# Editing a minibinder against an isochorismatase-like protein

The target is the isochorismatase-like domain-containing protein from Photobacterium.

Target sequence: MKKALVIIDFINDIVDLNGKIPSCAQQVIDNNTIENANRSILWAQSQHIPCIYIKVGFHNNYLDLPLHSPMFGKAQSINALNLNDWGTQFHQNLLIEKDDIVITKPRVNPFHNTQLDSVLSANKITDIYFCGVSTTWAIQSAARDAHDRDYQVHIIADACTAATEEEHNISLTTLSRIATIHQSTDIK

Starting binder: GMTAEEIDRFAESNAAKVTKEMDKAGLTAFLKSIDKEVKEAGLPNNVFTVAMRAVWKEYKKKKAQ

Co-folded model of the target and the binder:
């Protein structure tokens, strides 16, 4: 059994109240989501489990922006998710260091057109633990894709959140059919 | 329970223990020791949360020097 912790989209534009699209920021504060992710990171580090950090973002000229996307298409007009800006930096409370591996994803799903599968394969990972935002989108897409790749999928529920508690809970209900659900305090 | 002021003092006291020489393994061990202390004392999880934020902020500050 080889484990990896994949930490998704704890970036300022999404999880800081001053971000450009701070859809999860209030939930992150209310639920201590980043601190629970940090507890999971501490668990992973103490067990020598690789931590893989994921951010979504677009090139400064936005050539990679899907203009017709309801989710992403307006990002350029408000300068959101720009890889040169504070908005795509990781939140100041997230435990991350300069030499930690960071993978930039161009879309919702962290497997889509990224090196995530290569990193997992190189380390012979069998069990993926996900935390991050949003439970409804990036976590949902990642978990479903990982399940179809025959990984054992794990969700650290209190280290995830969505735009609302209701969305988060509904997403966990669907995910429980394809993943083991954990709390950050209970992981072994 | 702890008051907000007591929680802040606990956090500040722990942040003061961060040194410039502390490395990633030392930080991890230190934060885990705080989490264990809070759990064993039966204290609310927000005691750990506030302390972790303060410790992490001080660690980054000292590493930037």
């Amino acid at each position: 059994m080889k484990k990896a912790l994949v930490i998704i989209d704890f970036i300022n534009d999404i999880v800081d109240l001053n971000g450009k699209i701070p859809s999860c920021a209030q939930q992150v504060i209310d639920n201590n989501t980043i601190e629970n992710a940090n507890r999971s990171i501490l668990w992973a580090q103490s067990q020598h489990i690789p931590c893989i950090y994921i951010k979504v973002g677009f090139h400064n000229n936005y050539l990679d922006l899907p203009l017709h996307s309801p989710m992403f298409g307006k990002a350029q007009s408000i300068n959101a998710l720009n890889l040169n800006d504070w908005g795509t930096q990781f939140h100041q409370n997230l435990l991350i260091e300069k030499d930690d591996i960071v993978i930039t994803k161009p879309r919702v799903n962290p497997f889509h057109n990224t090196q995530l599968d290569s990193v997992l394969s190189a380390n012979k990972i069998t069990d993926i633990y996900f935390c991050g935002v949003s439970t409804t989108w990036a976590i949902q897409s990642a978990a479903r894709d990982a399940h179809d790749r025959d990984y054992q999928v794990h969700i650290i529920a209190d280290a995830c959140t969505a735009a609302t508690e209701e969305e988060h809970n509904i997403s966990l209900t669907t995910l429980s059919r394809i993943a083991t659900i954990h709390q950050s305090t209970d992981i072994k | 329970g702890m008051t907000a002021e007591e929680i802040d003092r606990f956090a500040e006291s722990n942040a003061a223990k961060v040194t410039k020489e502390m490395d990633k393994a030392g930080l991890t061990a230190f934060l885990k020791s705080i989490d264990k202390e809070v759990k064993e004392a039966g204290l609310p999880n927000n005691v750990f949360t506030v302390a972790m934020r303060a410790v992490w902020k001080e660690y980054k500050k000292k590493k930037a020097q």

Every structure here is predicted, and every binding outcome is computed from those structures rather than measured.

## Helix 3 and binder position 24

Say we engineer T49H+K60Q into the starting binder. Gain, loss, or no real change in predicted binding?

A large loss. In the starting design, binder T49 rests against target N32 and E35, and binder K60 donates a hydrogen bond to the backbone of target Q92. The variant cannot be placed reliably on the target, so there are no new contacts to examine, and this step cannot separate the two edits. The starting design remains the parent sequence, the best so far and the base for the next edit.

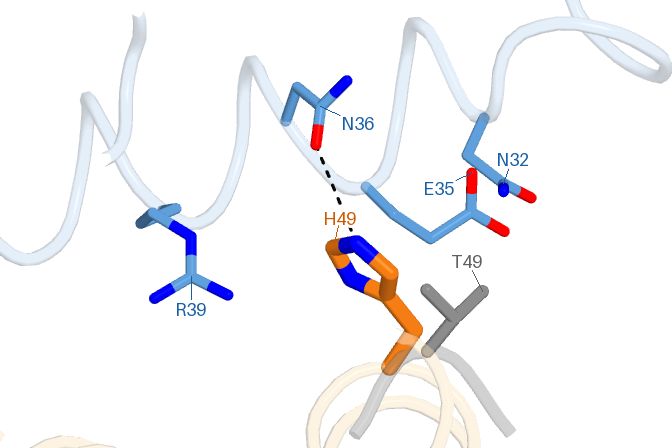
T49H beside target N32, E35, N36 and R39, with the old side chain in gray, the new one in orange and target residues in blue. Only one of the repeated predictions is pictured each time, with dashes for its possible hydrogen bonds; the text counts only contacts that most of the models share.

True or false: K24R would boost the binder's predicted affinity for the target.

True, predicted affinity goes up sharply. On binder helix 2, K24 lies against target E97 and forms a salt bridge with target D100. Arginine keeps these contacts, adds a salt bridge to E97 and reaches target Q45. Its broad guanidinium group probably serves the neighbouring carboxylates better than lysine's compact amine can. K24R joins the parent sequence.

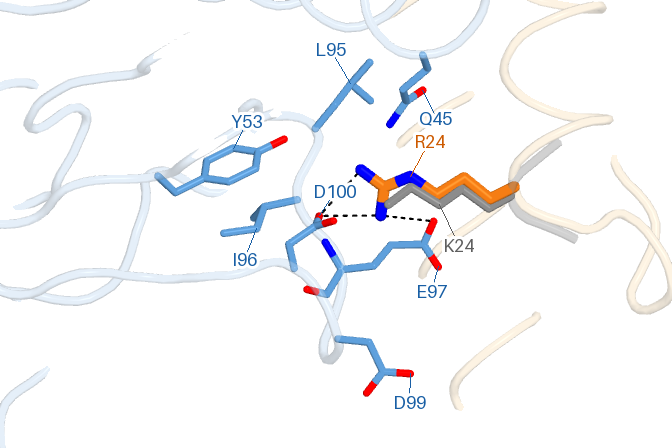
K24R among target residues including Q45, E97 and D100.

Can you tell whether K60Y improves the modelled affinity of this binder?

No, modelled affinity drops steeply. The edit removes the amine that bonds to the backbone of target Q92, and no dependable binding arrangement emerges. A rigid aromatic ring may fit poorly beside this target loop, though there are no new contacts to confirm that. The parent sequence keeps K60.

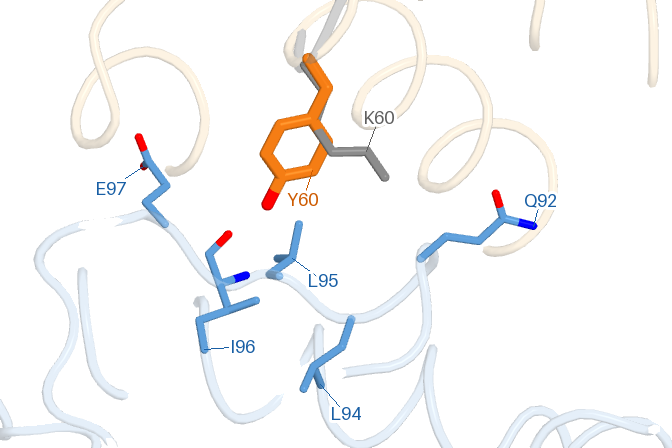
K60Y, laid onto the earlier design's pose, near target Q92 and L94 to E97.

Does W56Y reduce the binder's computed affinity for the target?

Yes, computed affinity decreases. Binder W56 lies along target N93, L94, L95 and I96 and hydrogen bonds to the backbone of Q92 and L94. Tyrosine keeps the bond to L94 and trades the one to Q92 for one to I96, but no longer packs against I96. The salt bridge from binder R24 to target E97 also disappears. The smaller ring seems to cover this loop less well, and W56 stays.

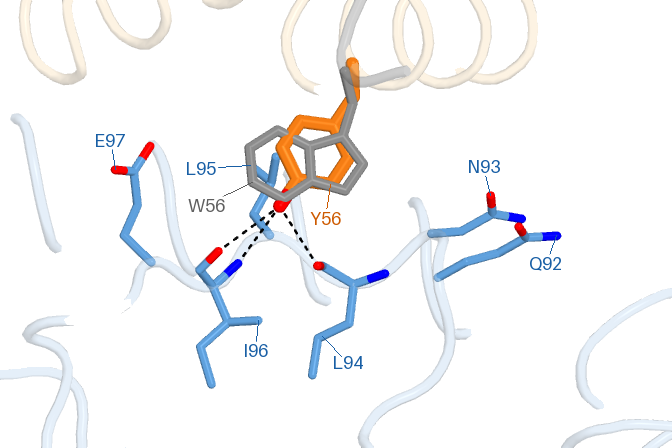
W56Y against target residues Q92 to E97.

Suppose we build T49M+K60Q into the binder. Is the prediction a gain, a loss, or no real change in binding?

No real change. Binder M49 keeps threonine's contact with target E35 but not with N32. Binder Q60 only grazes target Q92, without lysine's hydrogen bond, while binder T28 picks up a contact with target S46. The bond from K60 therefore looks dispensable here. Since K60Q also appears in the first step, suspicion for that loss shifts toward H49, although the parent sequence has changed in between. Neither edit is kept.

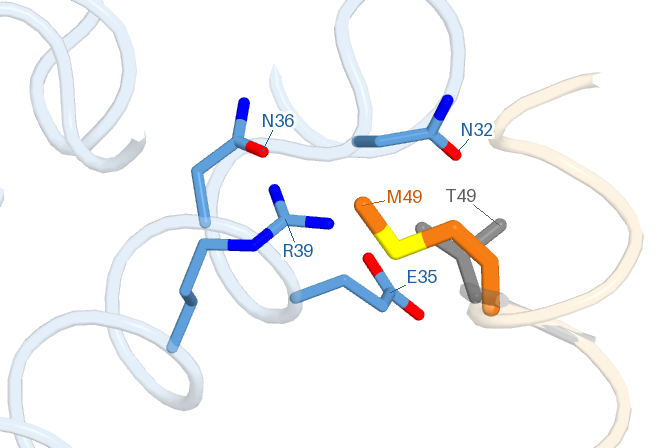
T49M near target N32, E35, N36 and R39.

True or false: R53H would raise the binder's expected affinity.

False; expected affinity goes far down. Binder R53 leans on target E35 and N93 and forms a salt bridge with that glutamate. With histidine, the binder has no trustworthy placement. Histidine is shorter and mostly uncharged at neutral pH, so it probably supplies neither the reach nor the charge that the pairing needs. R53 is retained.

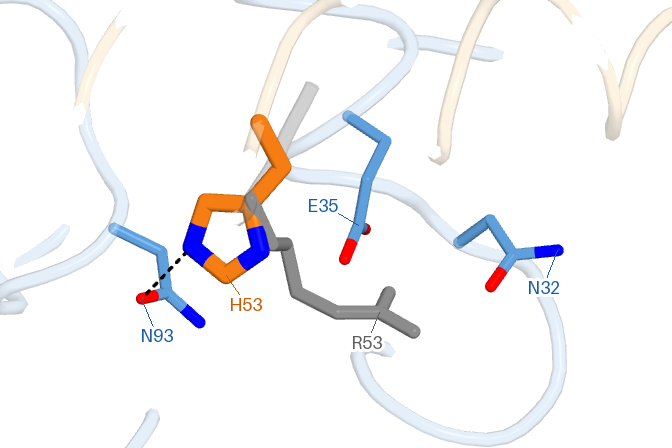
R53H with target N32, E35 and N93.

Would you say that R24W improves the predicted affinity of this binder?

No, predicted affinity is steady. Tryptophan gives up arginine's salt bridges to target E97 and D100 and instead lies against target L95, I96 and E97. Elsewhere, binder R53 gains a hydrogen bond to target N32, binder T28 loses its bond to target Q45, and binder Y59 stops packing against E97. A broad nonpolar surface apparently makes up for the lost charge pairing. With nothing gained, the parent sequence keeps R24.

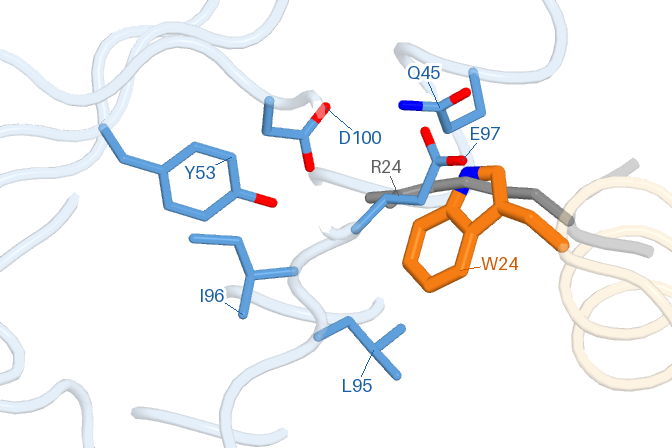
R24W among target residues including L95, I96, E97 and D100.

Does W56I+K60L reduce the binder's modelled affinity?

Yes, modelled affinity decreases greatly. Binder I56 loses tryptophan's hold on the target loop from Q92 to I96 and merely brushes target N38 and L42. Binder L60 meets target N93 and L95, but its side chain cannot hydrogen bond to Q92. Binder M52 gains contact with target R39, while binder T28 and K32 lose target L42, and K32 also loses S46. These scattered changes suggest that the binder sits differently, though neither edit can be blamed alone. Both are dropped.

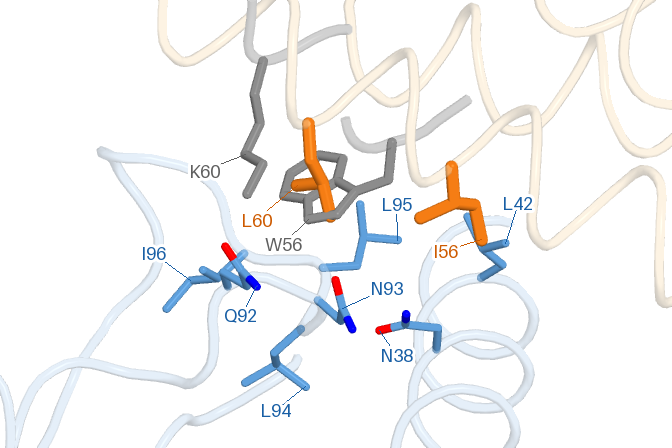
W56I+K60L with target N38, L42 and Q92 to I96.

## Helix 2 and binder position 56

Say we introduce D35N+W56F. Gain, loss, or no real change in computed binding?

A large loss. In the parent sequence, binder D35 forms a salt bridge with target R39, and binder W56 bonds to the target's loop backbone. Asparagine removes the negative charge, and phenylalanine has a smaller ring with no hydrogen bond donor. The predicted complex is too uncertain to read, so either edit or both could be responsible. The parent sequence is unchanged.

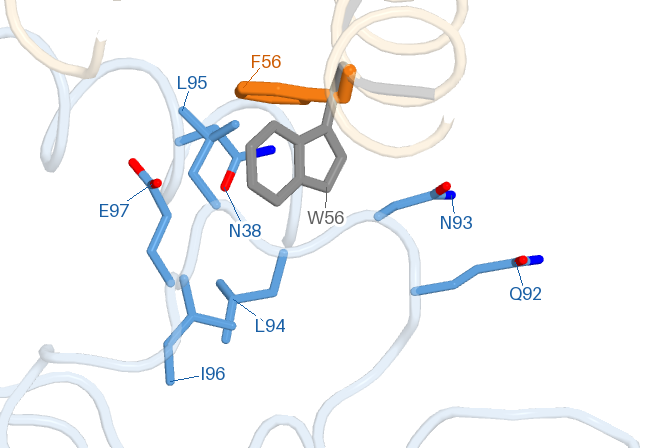
W56F, laid onto the earlier design's pose, beside target N38 and Q92 to E97.

True or false: T28M would strengthen predicted binding.

False; predicted affinity falls a long way. Binder T28 sits against target L42 and hydrogen bonds to target Q45, whereas the methionine variant finds no convincing fit. Methionine is longer and lacks the hydroxyl, so it may crowd a spot where binder helix 2 runs close to the target helix. T28 stays.

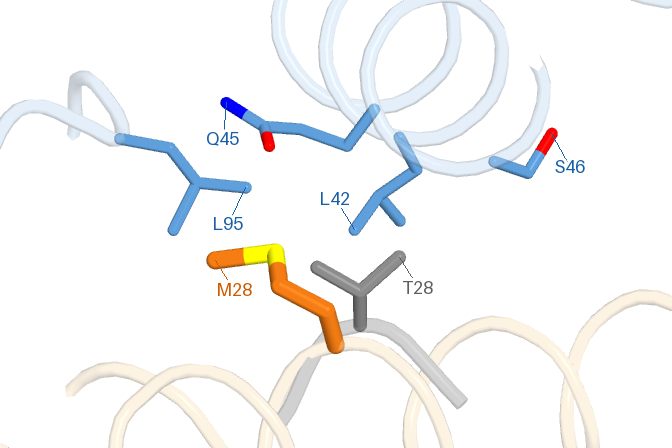
T28M near target L42, Q45, S46 and L95.

Could you tell me whether D35E+W56Y improves the binder's expected affinity?

No, expected affinity drops. The binder's new glutamate preserves the salt bridge to target R39. Binder Y56 behaves as it does alone, bonding to the backbone of target L94 and I96 while losing the bond to Q92 and the packing against I96. Because W56Y by itself also gives a plain loss, tyrosine is the likely cause. D35E may be tolerated, but it is not tested separately. Neither edit is carried forward.

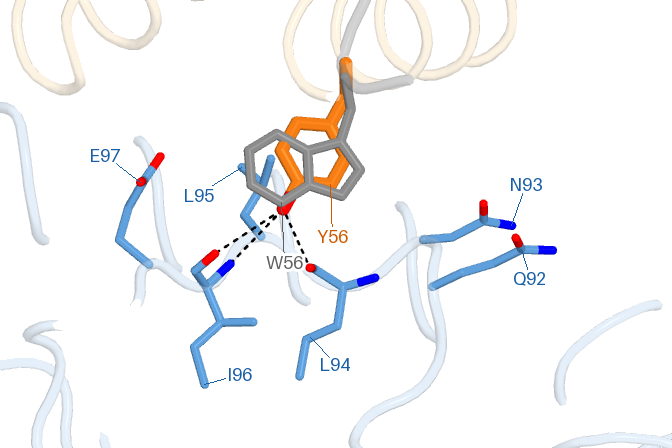
W56Y alongside target Q92 to E97.

Does D35Q reduce the binder's predicted affinity?

Yes, predicted affinity decreases severely. Glutamine cannot replace the salt bridge from binder D35 to target R39, and the variant has no reliable position on the target. Both variants with a neutral amide here fare very poorly, while the glutamate variant keeps the bridge. That suggests negative charge matters more than side chain length. The parent sequence keeps D35.

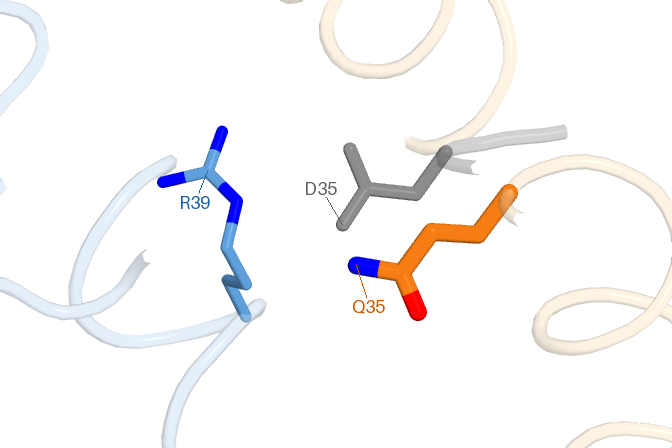
D35Q opposite target R39.

## Along the target helix from E35 to S46

Suppose we engineer K32L+N45D into the binder. Gain, loss, or no real change in modelled binding?

A gain. On binder helix 2, K32 touches target L42 and S46; leucine touches only L42, giving it a fully nonpolar partner. On binder helix 3, the hydrogen bond from N45 to target R39 becomes a salt bridge from D45, so that arginine now pairs with binder D35 and D45 alike. Either change could plausibly help, and this step does not divide the credit. Both enter the parent sequence.

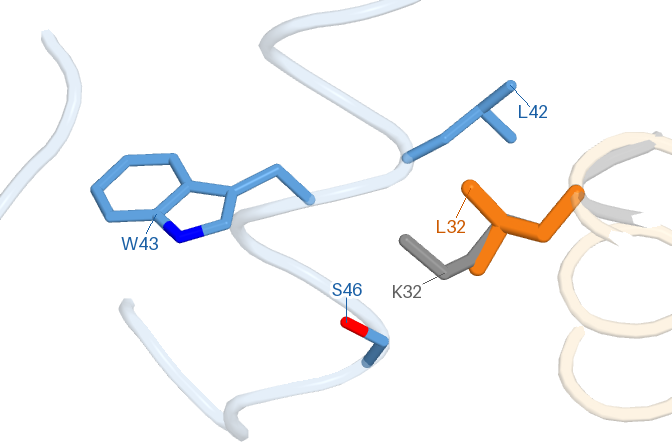
K32L beside target L42, W43 and S46.

True or false: F48W would boost the binder's computed affinity.

False; computed affinity stays level. Binder F48 rests on target R39, and tryptophan keeps that contact while extending to target E35 and L42. There seems to be room for the larger ring, but the contacts do not explain why the added coverage brings no benefit. F48 remains.

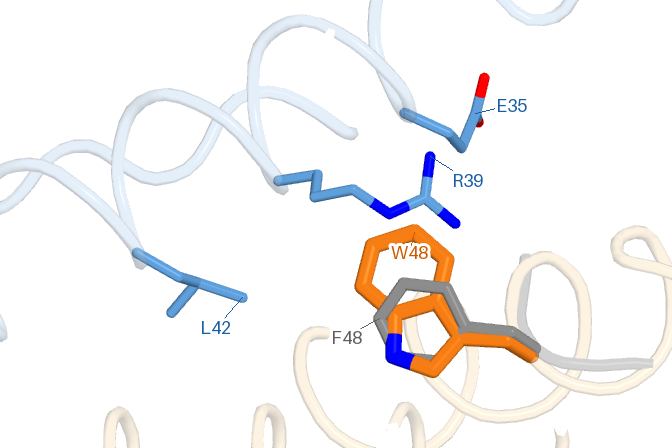
F48W against target E35, R39 and L42.

Can you say whether T49F improves the predicted affinity of this binder?

Yes, predicted affinity improves. In the current parent sequence, binder T49 touches only target E35. Phenylalanine spreads across target N32, E35 and R39, while binder R53 stops packing against E35 but keeps its salt bridge. The flat, nonpolar ring probably covers the carbon portions of these polar side chains. Size alone seems insufficient, since the methionine variant is level and the histidine variant far worse, although both also carry K60Q and come from earlier parent sequences. T49F is kept.

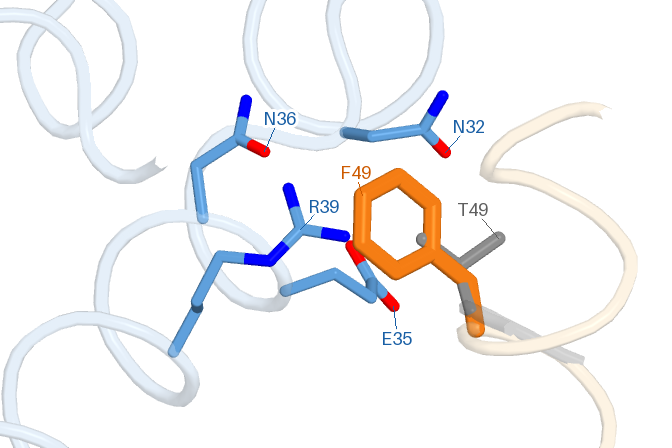
T49F with target N32, E35, N36 and R39.

## The whole interface

The best design overall carries K24R+K32L+N45D+T49F. It is predicted to bind far better than the starting binder, and its interface is modelled with confidence.

Final binder: GMTAEEIDRFAESNAAKVTKEMDRAGLTAFLLSIDKEVKEAGLPDNVFFVAMRAVWKEYKKKKAQ

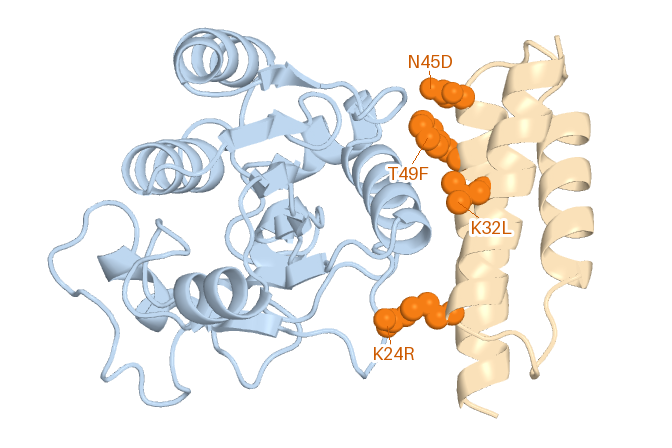
The final complex, with the target in pale blue, the binder in pale orange and side chains that differ from the start as orange spheres.

Along the target helix, the predictions favor matched charges with nonpolar packing around them. Acidic residues at binder positions 35 and 45 pair with target R39, and binder R53 pairs with target E35. Aromatic rings at binder 48 and 49 cover this area alongside binder M52, while the binder's small T28 and its leucines at 31 and 32 meet target L42.

Along the target loop from Q92 to D100, they favor tryptophan at binder 56, which combines broad packing with backbone hydrogen bonds. Arginine suits binder 24, opposite target E97 and D100, though tryptophan does about as well. Binder Y59 and K60 add hydrogen bonds to target E97 and Q92, respectively.

The predictions argue against neutral amides at binder 35, smaller side chains at 56, histidine at 53, methionine at 28, tyrosine at 60 and, less certainly, histidine at 49.